A phenylalanine stood out on a helix near the C-terminus of the target, an iron chaperone from Lactococcus. Its ring belonged to a nonpolar patch bordered by acidic side chains and lysines, and a helical minibinder of 68 residues was modeled against this surface.

Target sequence: MTAEDYYATLDSSQDPHVLALRKLIMENAQVEELIAWSMPTFKLKATGKNFLSIKATKKFVSLYIFQDKGGDSVQQEIIFDTFKDYAPSTGGGGQMITVRFDYKKNLPEQLLKDFIQFQVKAVTEK

Starting binder sequence: SRERRRQRLRLARIRLLAGIYRDSGPSPFERRAITRLYERLLERAAAEGNRELYAQAKAEFERFQRAQ

Modelled complex:
Amino acid sequence: MTAEDYYATLDSSQDPHVLALRKLIMENAQVEELIAWSMPTFKLKATGKNFLSIKATKKFVSLYIFQDKGGDSVQQEIIFDTFKDYAPSTGGGGQMITVRFDYKKNLPEQLLKDFIQFQVKAVTEK
Amino acid sequence: SRERRRQRLRLARIRLLAGIYRDSGPSPFERRAITRLYERLLERAAAEGNRELYAQAKAEFERFQRAQ
Repeated sequence: MTAEDYYATLDSSQDPHVLALRKLIMENAQVEELIAWSMPTFKLKATGKNFLSIKATKKFVSLYIFQDKGGDSVQQEIIFDTFKDYAPSTGGGGQMITVRFDYKKNLPEQLLKDFIQFQVKAVTEK
Repeated sequence: SRERRRQRLRLARIRLLAGIYRDSGPSPFERRAITRLYERLLERAAAEGNRELYAQAKAEFERFQRAQ
């Protein structure tokens, strides 16, 4: 499965949010897109590490935000503050934070742009 | 105490992040994110009566606010 194959499976209720989120990631970070865990996964070119992943569900699109091994509680606080209205949760032993964008609500494009630029600096300059 | 040690470790973390964004010229979003972290730490330090940490964090926060 290619990333294009994944996006081709989306229906019209999903397309606006999922494709906009993909575009925001590609425009605001130097990434390589690939399929991992059956999902579009974006690796930062500067680090070679997983940076973000997208998962389209029936009612919302999830953004997975990867962190270094062991996590970073200060970074986690920033992410939870930033996306407080988007059902943030932790997974992977603190190595991953999930935020969720309901297809019935506007995608917060400026917030996402600002966050992606912030996160690139945070993970590249450690 | 455990709480005072925890507050010192958090200040050290905030300082590291503030340095990253300060060195690259912080955006309004980055300034707001770091400001929130300092404000919460100051509030917690005050509530705990941790005067030494409060003074240190306050001075560092003011330097971050002035620096470009």

All structures and binding outcomes here were computed, and none was measured.

That phenylalanine was the target's F118, and the binder's Y21, F29 and E30 gathered around it. A second nonpolar area, the target's V74 and I78, met the binder's L37, with R13 and L17 also against V74. At the borders, the binder's R10, R13 and R40 paired with the target's acids D72, E77 and D81, and its E30 paired with K121. Each trial was compared with the baseline, the best design up to that point. Below, mutated positions are always the binder's, and residues numbered above 68 are the target's.

Trial 1 examined R10→M, and the predicted result was a large loss of binding relative to the baseline. On helix 1, R10 had donated a hydrogen bond to S73 and formed a salt bridge with E77. Methionine is long and flexible, but it has neither the charge nor a donor group. The variant could not be placed reliably on the target, which suggested that at least one of those polar contacts mattered.

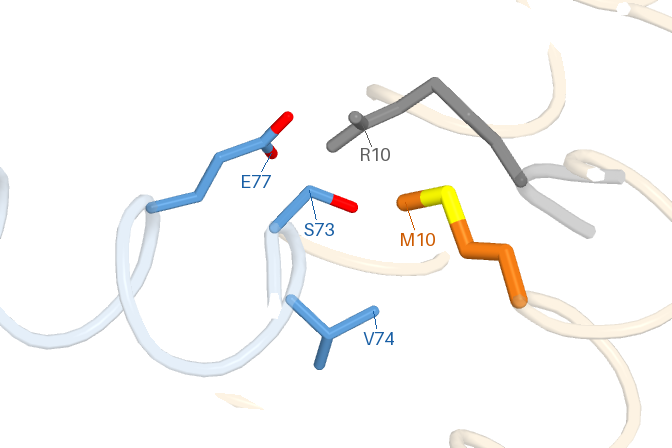
R10→M near the target's S73, V74 and E77, with the old side chain gray, the new one orange and target residues blue. Throughout, dashed lines are the polar contacts of just the one model drawn; the discussion ignores those that don't recur across predictions.

Trial 2 modeled R13→V/L17→N, which appeared to impair predicted binding severely. Both helix 1 residues had rested against V74, and R13 had also paired with D72. Valine removed charge and reach, while asparagine put a polar amide beside a nonpolar side chain. No dependable complex emerged, and the damage could not be divided between the mutations.

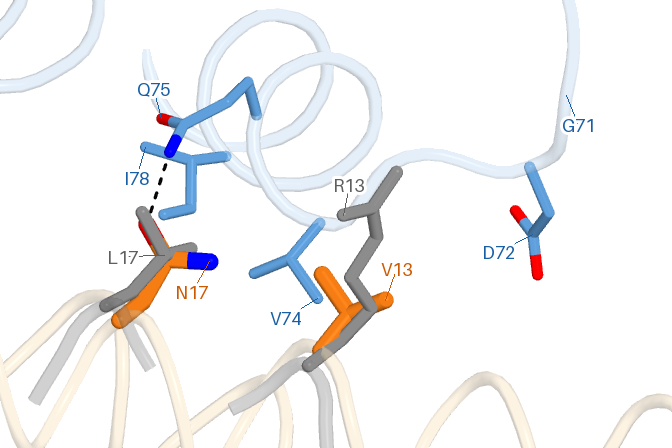
R13→V/L17→N with the target's D72, V74, Q75 and I78.

In trial 3, R10→E lost on predicted binding, and by a wide margin. Glutamate lay against V74 but kept neither the hydrogen bond to S73 nor the salt bridge to E77. The binder's R44 picked up E77 and R40 settled against D81, while I20 left K121. A carboxylate cannot normally donate a hydrogen bond, and it was probably unwelcome near an acidic stretch of the target.

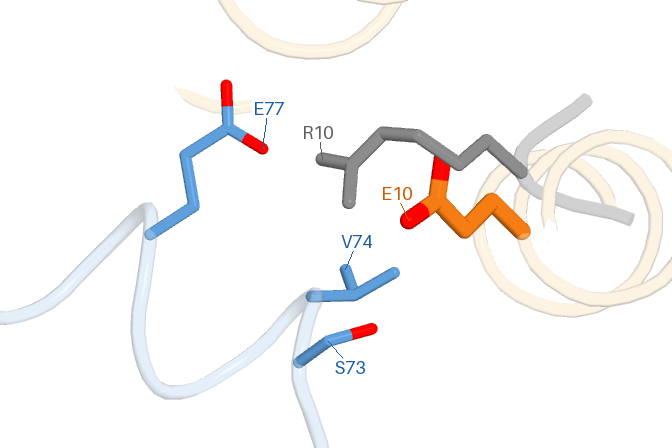
R10→E with the target's S73, V74 and E77.

In trial 4, R10→Y/F29→K was expected to weaken binding a great deal. F29, on helix 2, had nestled among T82, D114, F115 and F118. Lysine offered a charge where an aromatic ring had met other rings, and tyrosine gave up the positive charge that R10 had presented to E77. The modeling produced no trustworthy arrangement, and either mutation could have been responsible.

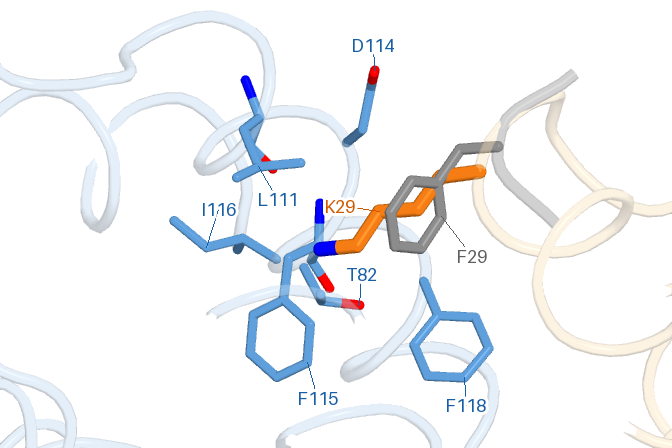
F29→K near the target's T82, D114, F115 and F118, with the variant laid onto the earlier design's pose.

With Y21→E/F29→N installed in trial 5, the design was predicted to be a far inferior binder. Y21, on helix 1, had leaned on F118 and K121, so the pair removed the aromatic rings that helices 1 and 2 brought to F118. The position of the binder became uncertain. Polar replacements plausibly covered this patch poorly, although neither was tested alone.

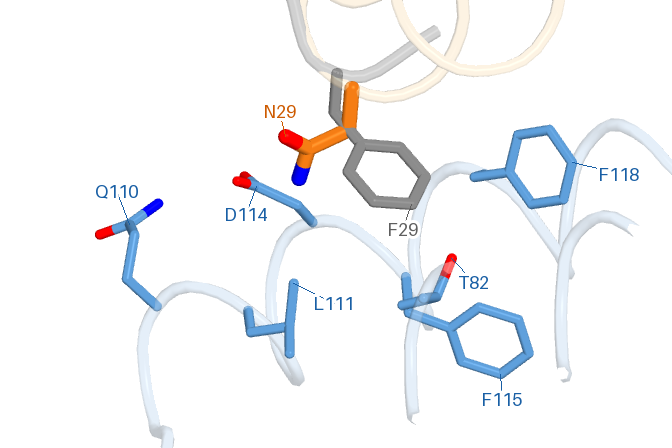
F29→N near the target's T82, L111, F115 and F118, with the variant superimposed on the earlier design's pose.

Trial 6 examined R40→Q, and the computed result was a steep drop in binding. From helix 2, R40 had formed salt bridges with both E77 and D81. Glutamine can hydrogen-bond, but it is shorter and neutral, and the variant found no convincing placement. Polarity alone seemed insufficient opposite these acids.

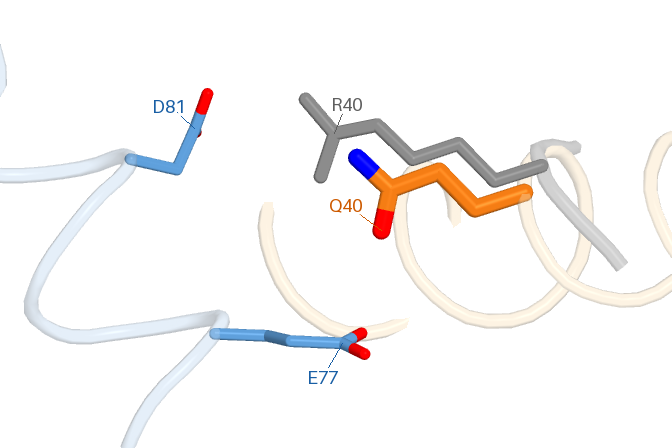
R40→Q with the target's E77 and D81.

Trial 7 modeled I20→V, which appeared to leave predicted binding about the same. Isoleucine on helix 1 had touched K121 and E125. Valine, one carbon smaller, retained only E125, and the hydrogen bond from the binder's S24 to K121 also disappeared. These contacts at the edge of the site apparently had some slack. I20 stayed in the baseline.

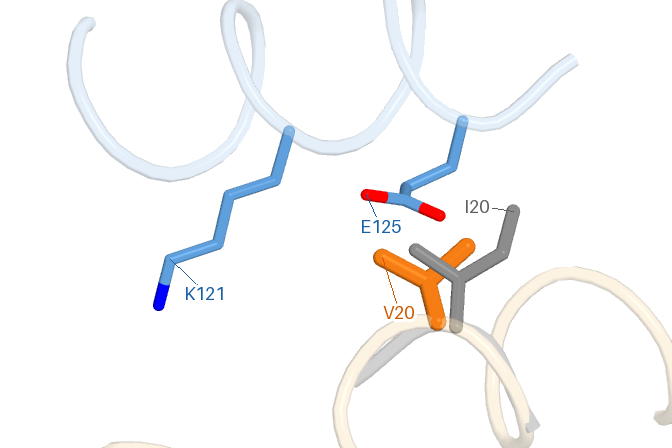
I20→V with the target's K121 and E125.

In trial 8, R10→H roughly tied with the baseline on predicted binding. Histidine kept the hydrogen bond to S73 and sat against S73 and V74. As with glutamate at this position, R44 took over E77 and I20 lost touch with K121. The clearest difference from that variant, besides charge, was the bond to S73, which therefore looked more valuable than a salt bridge from position 10. The mutation was not carried forward.

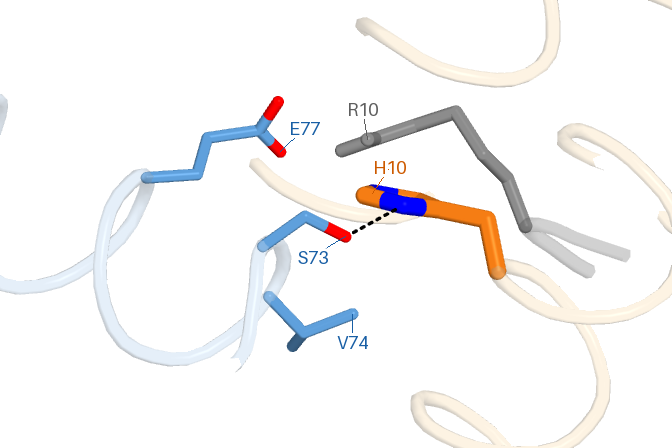
R10→H with the target's S73, V74 and E77.

In trial 9, L17→A/L37→F was predicted to impair binding heavily. L17 had covered V74 from helix 1, while L37 had fitted against V74, E77 and I78 from helix 2. Alanine may have left a gap, and the rigid phenyl ring may have crowded its neighbors. With no reliable complex and no separate variants, these explanations could not be told apart.

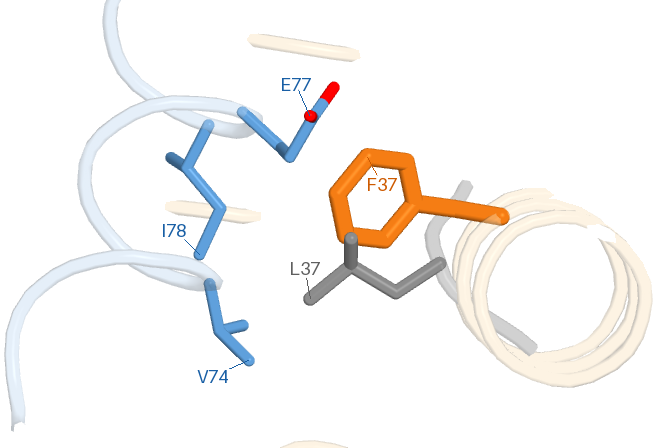
L37→F with the target's V74, E77 and I78.

With L16→Q installed in trial 10, the design was predicted to be a superior binder. Neither leucine nor glutamine at this helix 1 position made lasting contact with the target, so the contacts did not explain the gain. The mutation entered the baseline.

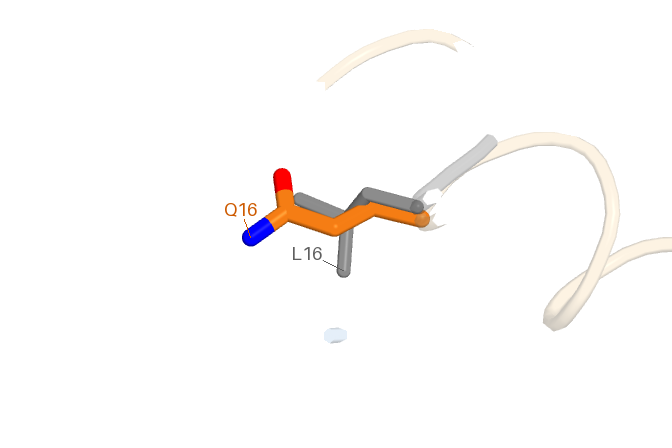
L16→Q, with no target residue close enough to be drawn.

Trial 11 examined R10→M again, now alongside Q16, and the predicted result was a loss relative to the baseline. Methionine preserved a contact with V74 but gave up S73 and E77. Elsewhere, R13 hydrogen-bonded to the backbone of A122, L17 reached the same residue, and R36 paired with D81 as R40 let go of it. Packing of E30 on K121 and of L37 on E77 was also lost. The setback was milder than in trial 1, but again a side chain unable to donate to S73 fared poorly.

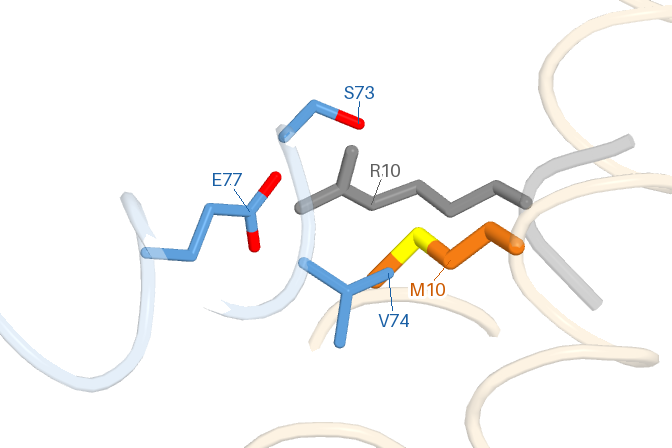
R10→M in the Q16 background, with the target's S73, V74 and E77.

Trial 12 modeled L37→H, which appeared to reduce computed binding drastically. Leucine had supplied an aliphatic surface to V74, I78 and the side chain of E77. Histidine is flat and polar, and its ring nitrogens are costly to bury without partners. The binder could no longer be positioned with any certainty. Since this mutation stood alone, it showed that position 37 was sensitive in its own right.

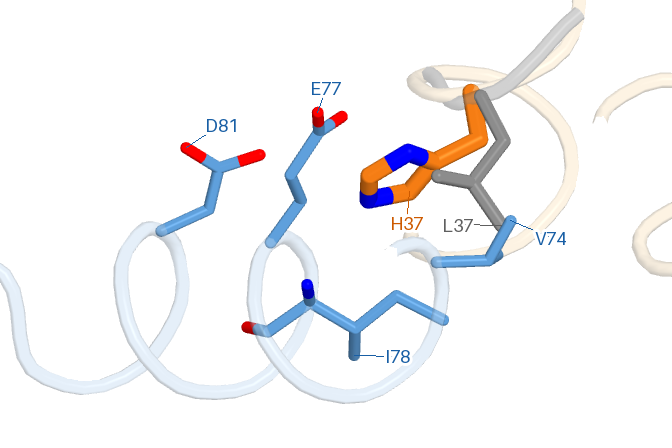
L37→H with the target's V74, E77, I78 and D81.

In trial 13, A33→V won on predicted binding. Alanine, one turn from L37 on helix 2, had only grazed I78. Valine packed against both I78 and F118, so its extra methyl groups probably filled spare room between the two nonpolar areas. V33 joined Q16 in the baseline.

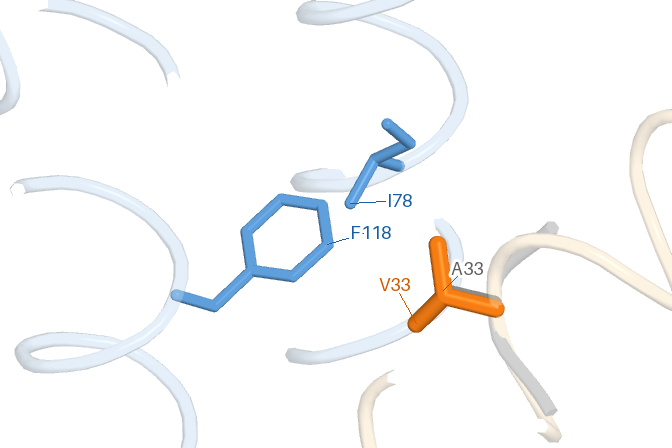
A33→V with the target's I78 and F118.

In trial 14, R10→Q/K58→L was predicted to improve binding. Glutamine kept the hydrogen bond to S73 and lay against V74, giving up the salt bridge to E77. The binder's I14 also came onto V74, and R40 onto D81. Position 58, on helix 3, had no persistent target contact before or after. Glutamine fitted the pattern set by arginine and histidine, both donors to S73, but the gain could not be assigned to either mutation. Both were carried forward.

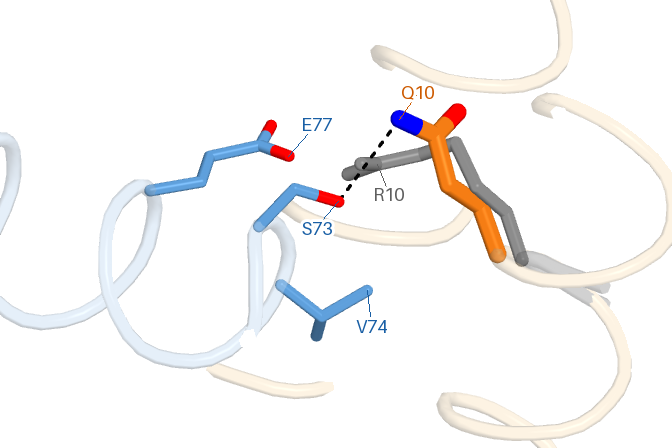
R10→Q with the target's S73, V74 and E77.

With L41→Q installed in trial 15, the design was predicted to be a roughly equivalent binder. This helix 2 position did not engage the target with either side chain, although the neighboring R40 gained packing against E77. Replacing a leucine outside the interface with glutamine was thus no general recipe for improvement. L41 was retained.

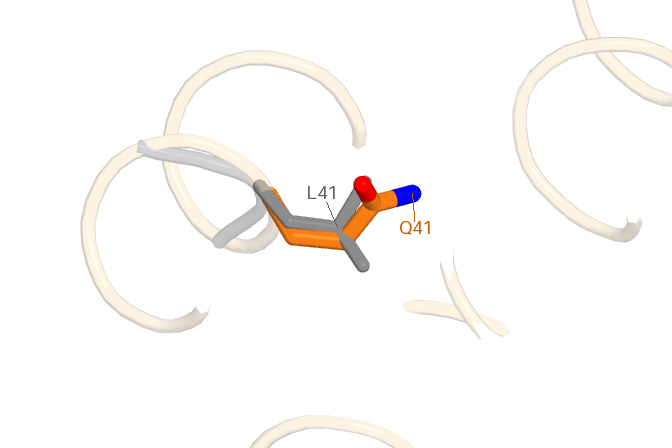
L41→Q, with no target residue near enough to be shown.

Trial 16 examined R40→M, and the computed result was weaker binding than the baseline. Arginine had paired with E77 and D81 and packed against D81, whereas methionine merely rested on E77. Both a polar and a nonpolar neutral replacement had now fallen short, which pointed to positive charge as the useful property here.

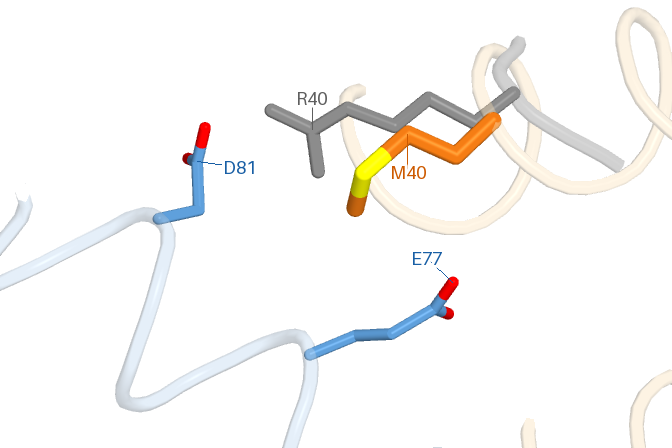
R40→M with the target's E77 and D81.

Trial 17 modeled Y21→I, which appeared to enhance predicted binding. In this baseline, tyrosine had packed on F118 and K121 and hydrogen-bonded to the backbone of F118. Isoleucine kept only the packing on F118, but other residues made new contacts: L17 with F118, F29 with L111, and R13 with the backbone of A122 through a hydrogen bond. A smaller side chain that remained nonpolar may have let the helices seat more closely. I21 entered the baseline.

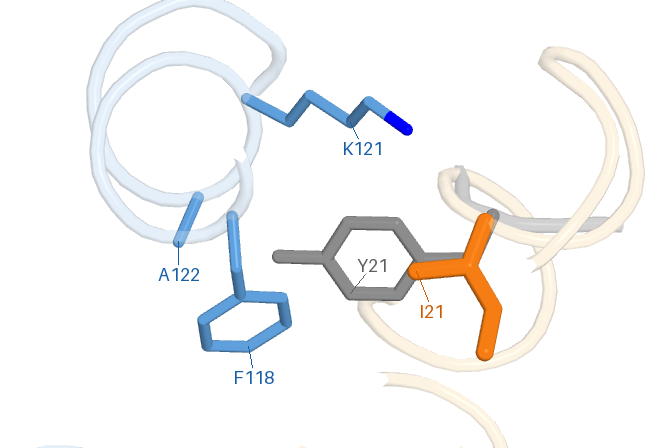
Y21→I with the target's F118, K121 and A122.

In trial 18, L9→R roughly tied on computed binding. Neither side chain at this helix 1 position held a contact with the target. Added positive charge seemed to bring little without an acidic partner, and L9 was kept.

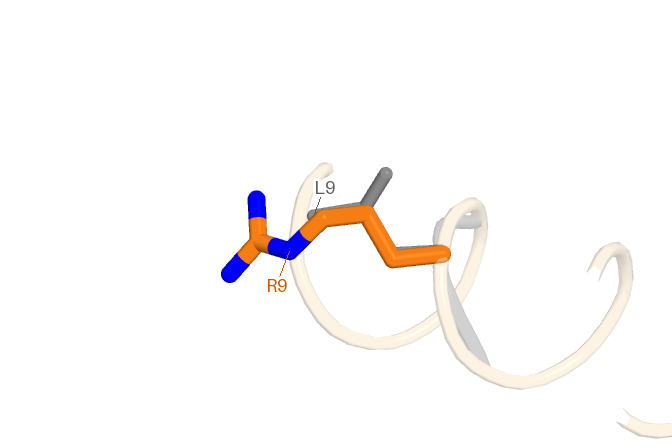
L9→R, with no target residue within drawing distance.

The best design overall was the one from trial 17, carrying R10→Q/L16→Q/Y21→I/A33→V/K58→L. It was predicted to bind far better than the starting design, and its interface was modeled with confidence.

Final binder sequence: SRERRRQRLQLARIRQLAGIIRDSGPSPFERRVITRLYERLLERAAAEGNRELYAQALAEFERFQRAQ

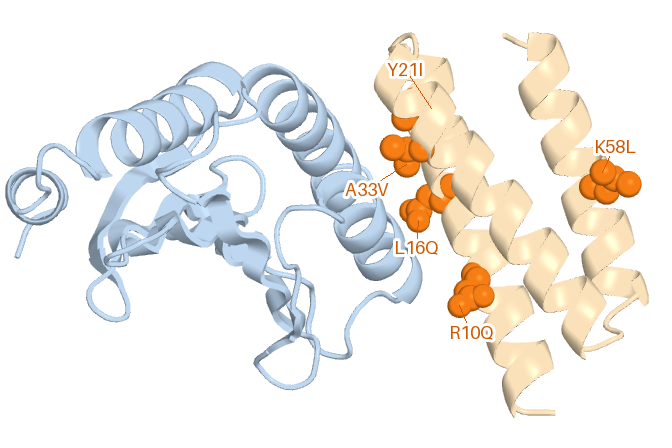
The whole final complex, with the target pale blue, the binder pale orange and the side chains that differ from the start as orange spheres.

The predictions favored a continuous nonpolar cover over the target's V74, I78 and F118. In the final model, the binder supplied it with I14, L17 and I21 on helix 1 and F29, V33 and L37 on helix 2. Size seemed to matter, since valine outperformed alanine at 33, isoleucine outperformed tyrosine at 21, and leucine did far better than histidine at 37. F29 spanned the target's T82, L111, D114, F115 and F118, although it, like R13 and L17, was only ever mutated together with another residue.

Around that core, the predictions favored a hydrogen-bond donor at binder position 10 for the target's S73, whether glutamine, histidine or arginine, and a positive side chain at 40 facing the target's acids. In the final model, R36 and R40 paired with D81, R44 with E77, R13 with D72 and E30 with K121, though R13 also lay near the like charge of K126. The changes to avoid, on these predictions, were methionine or glutamate at 10, a neutral residue at 40, and strongly polar or charged side chains in the nonpolar core.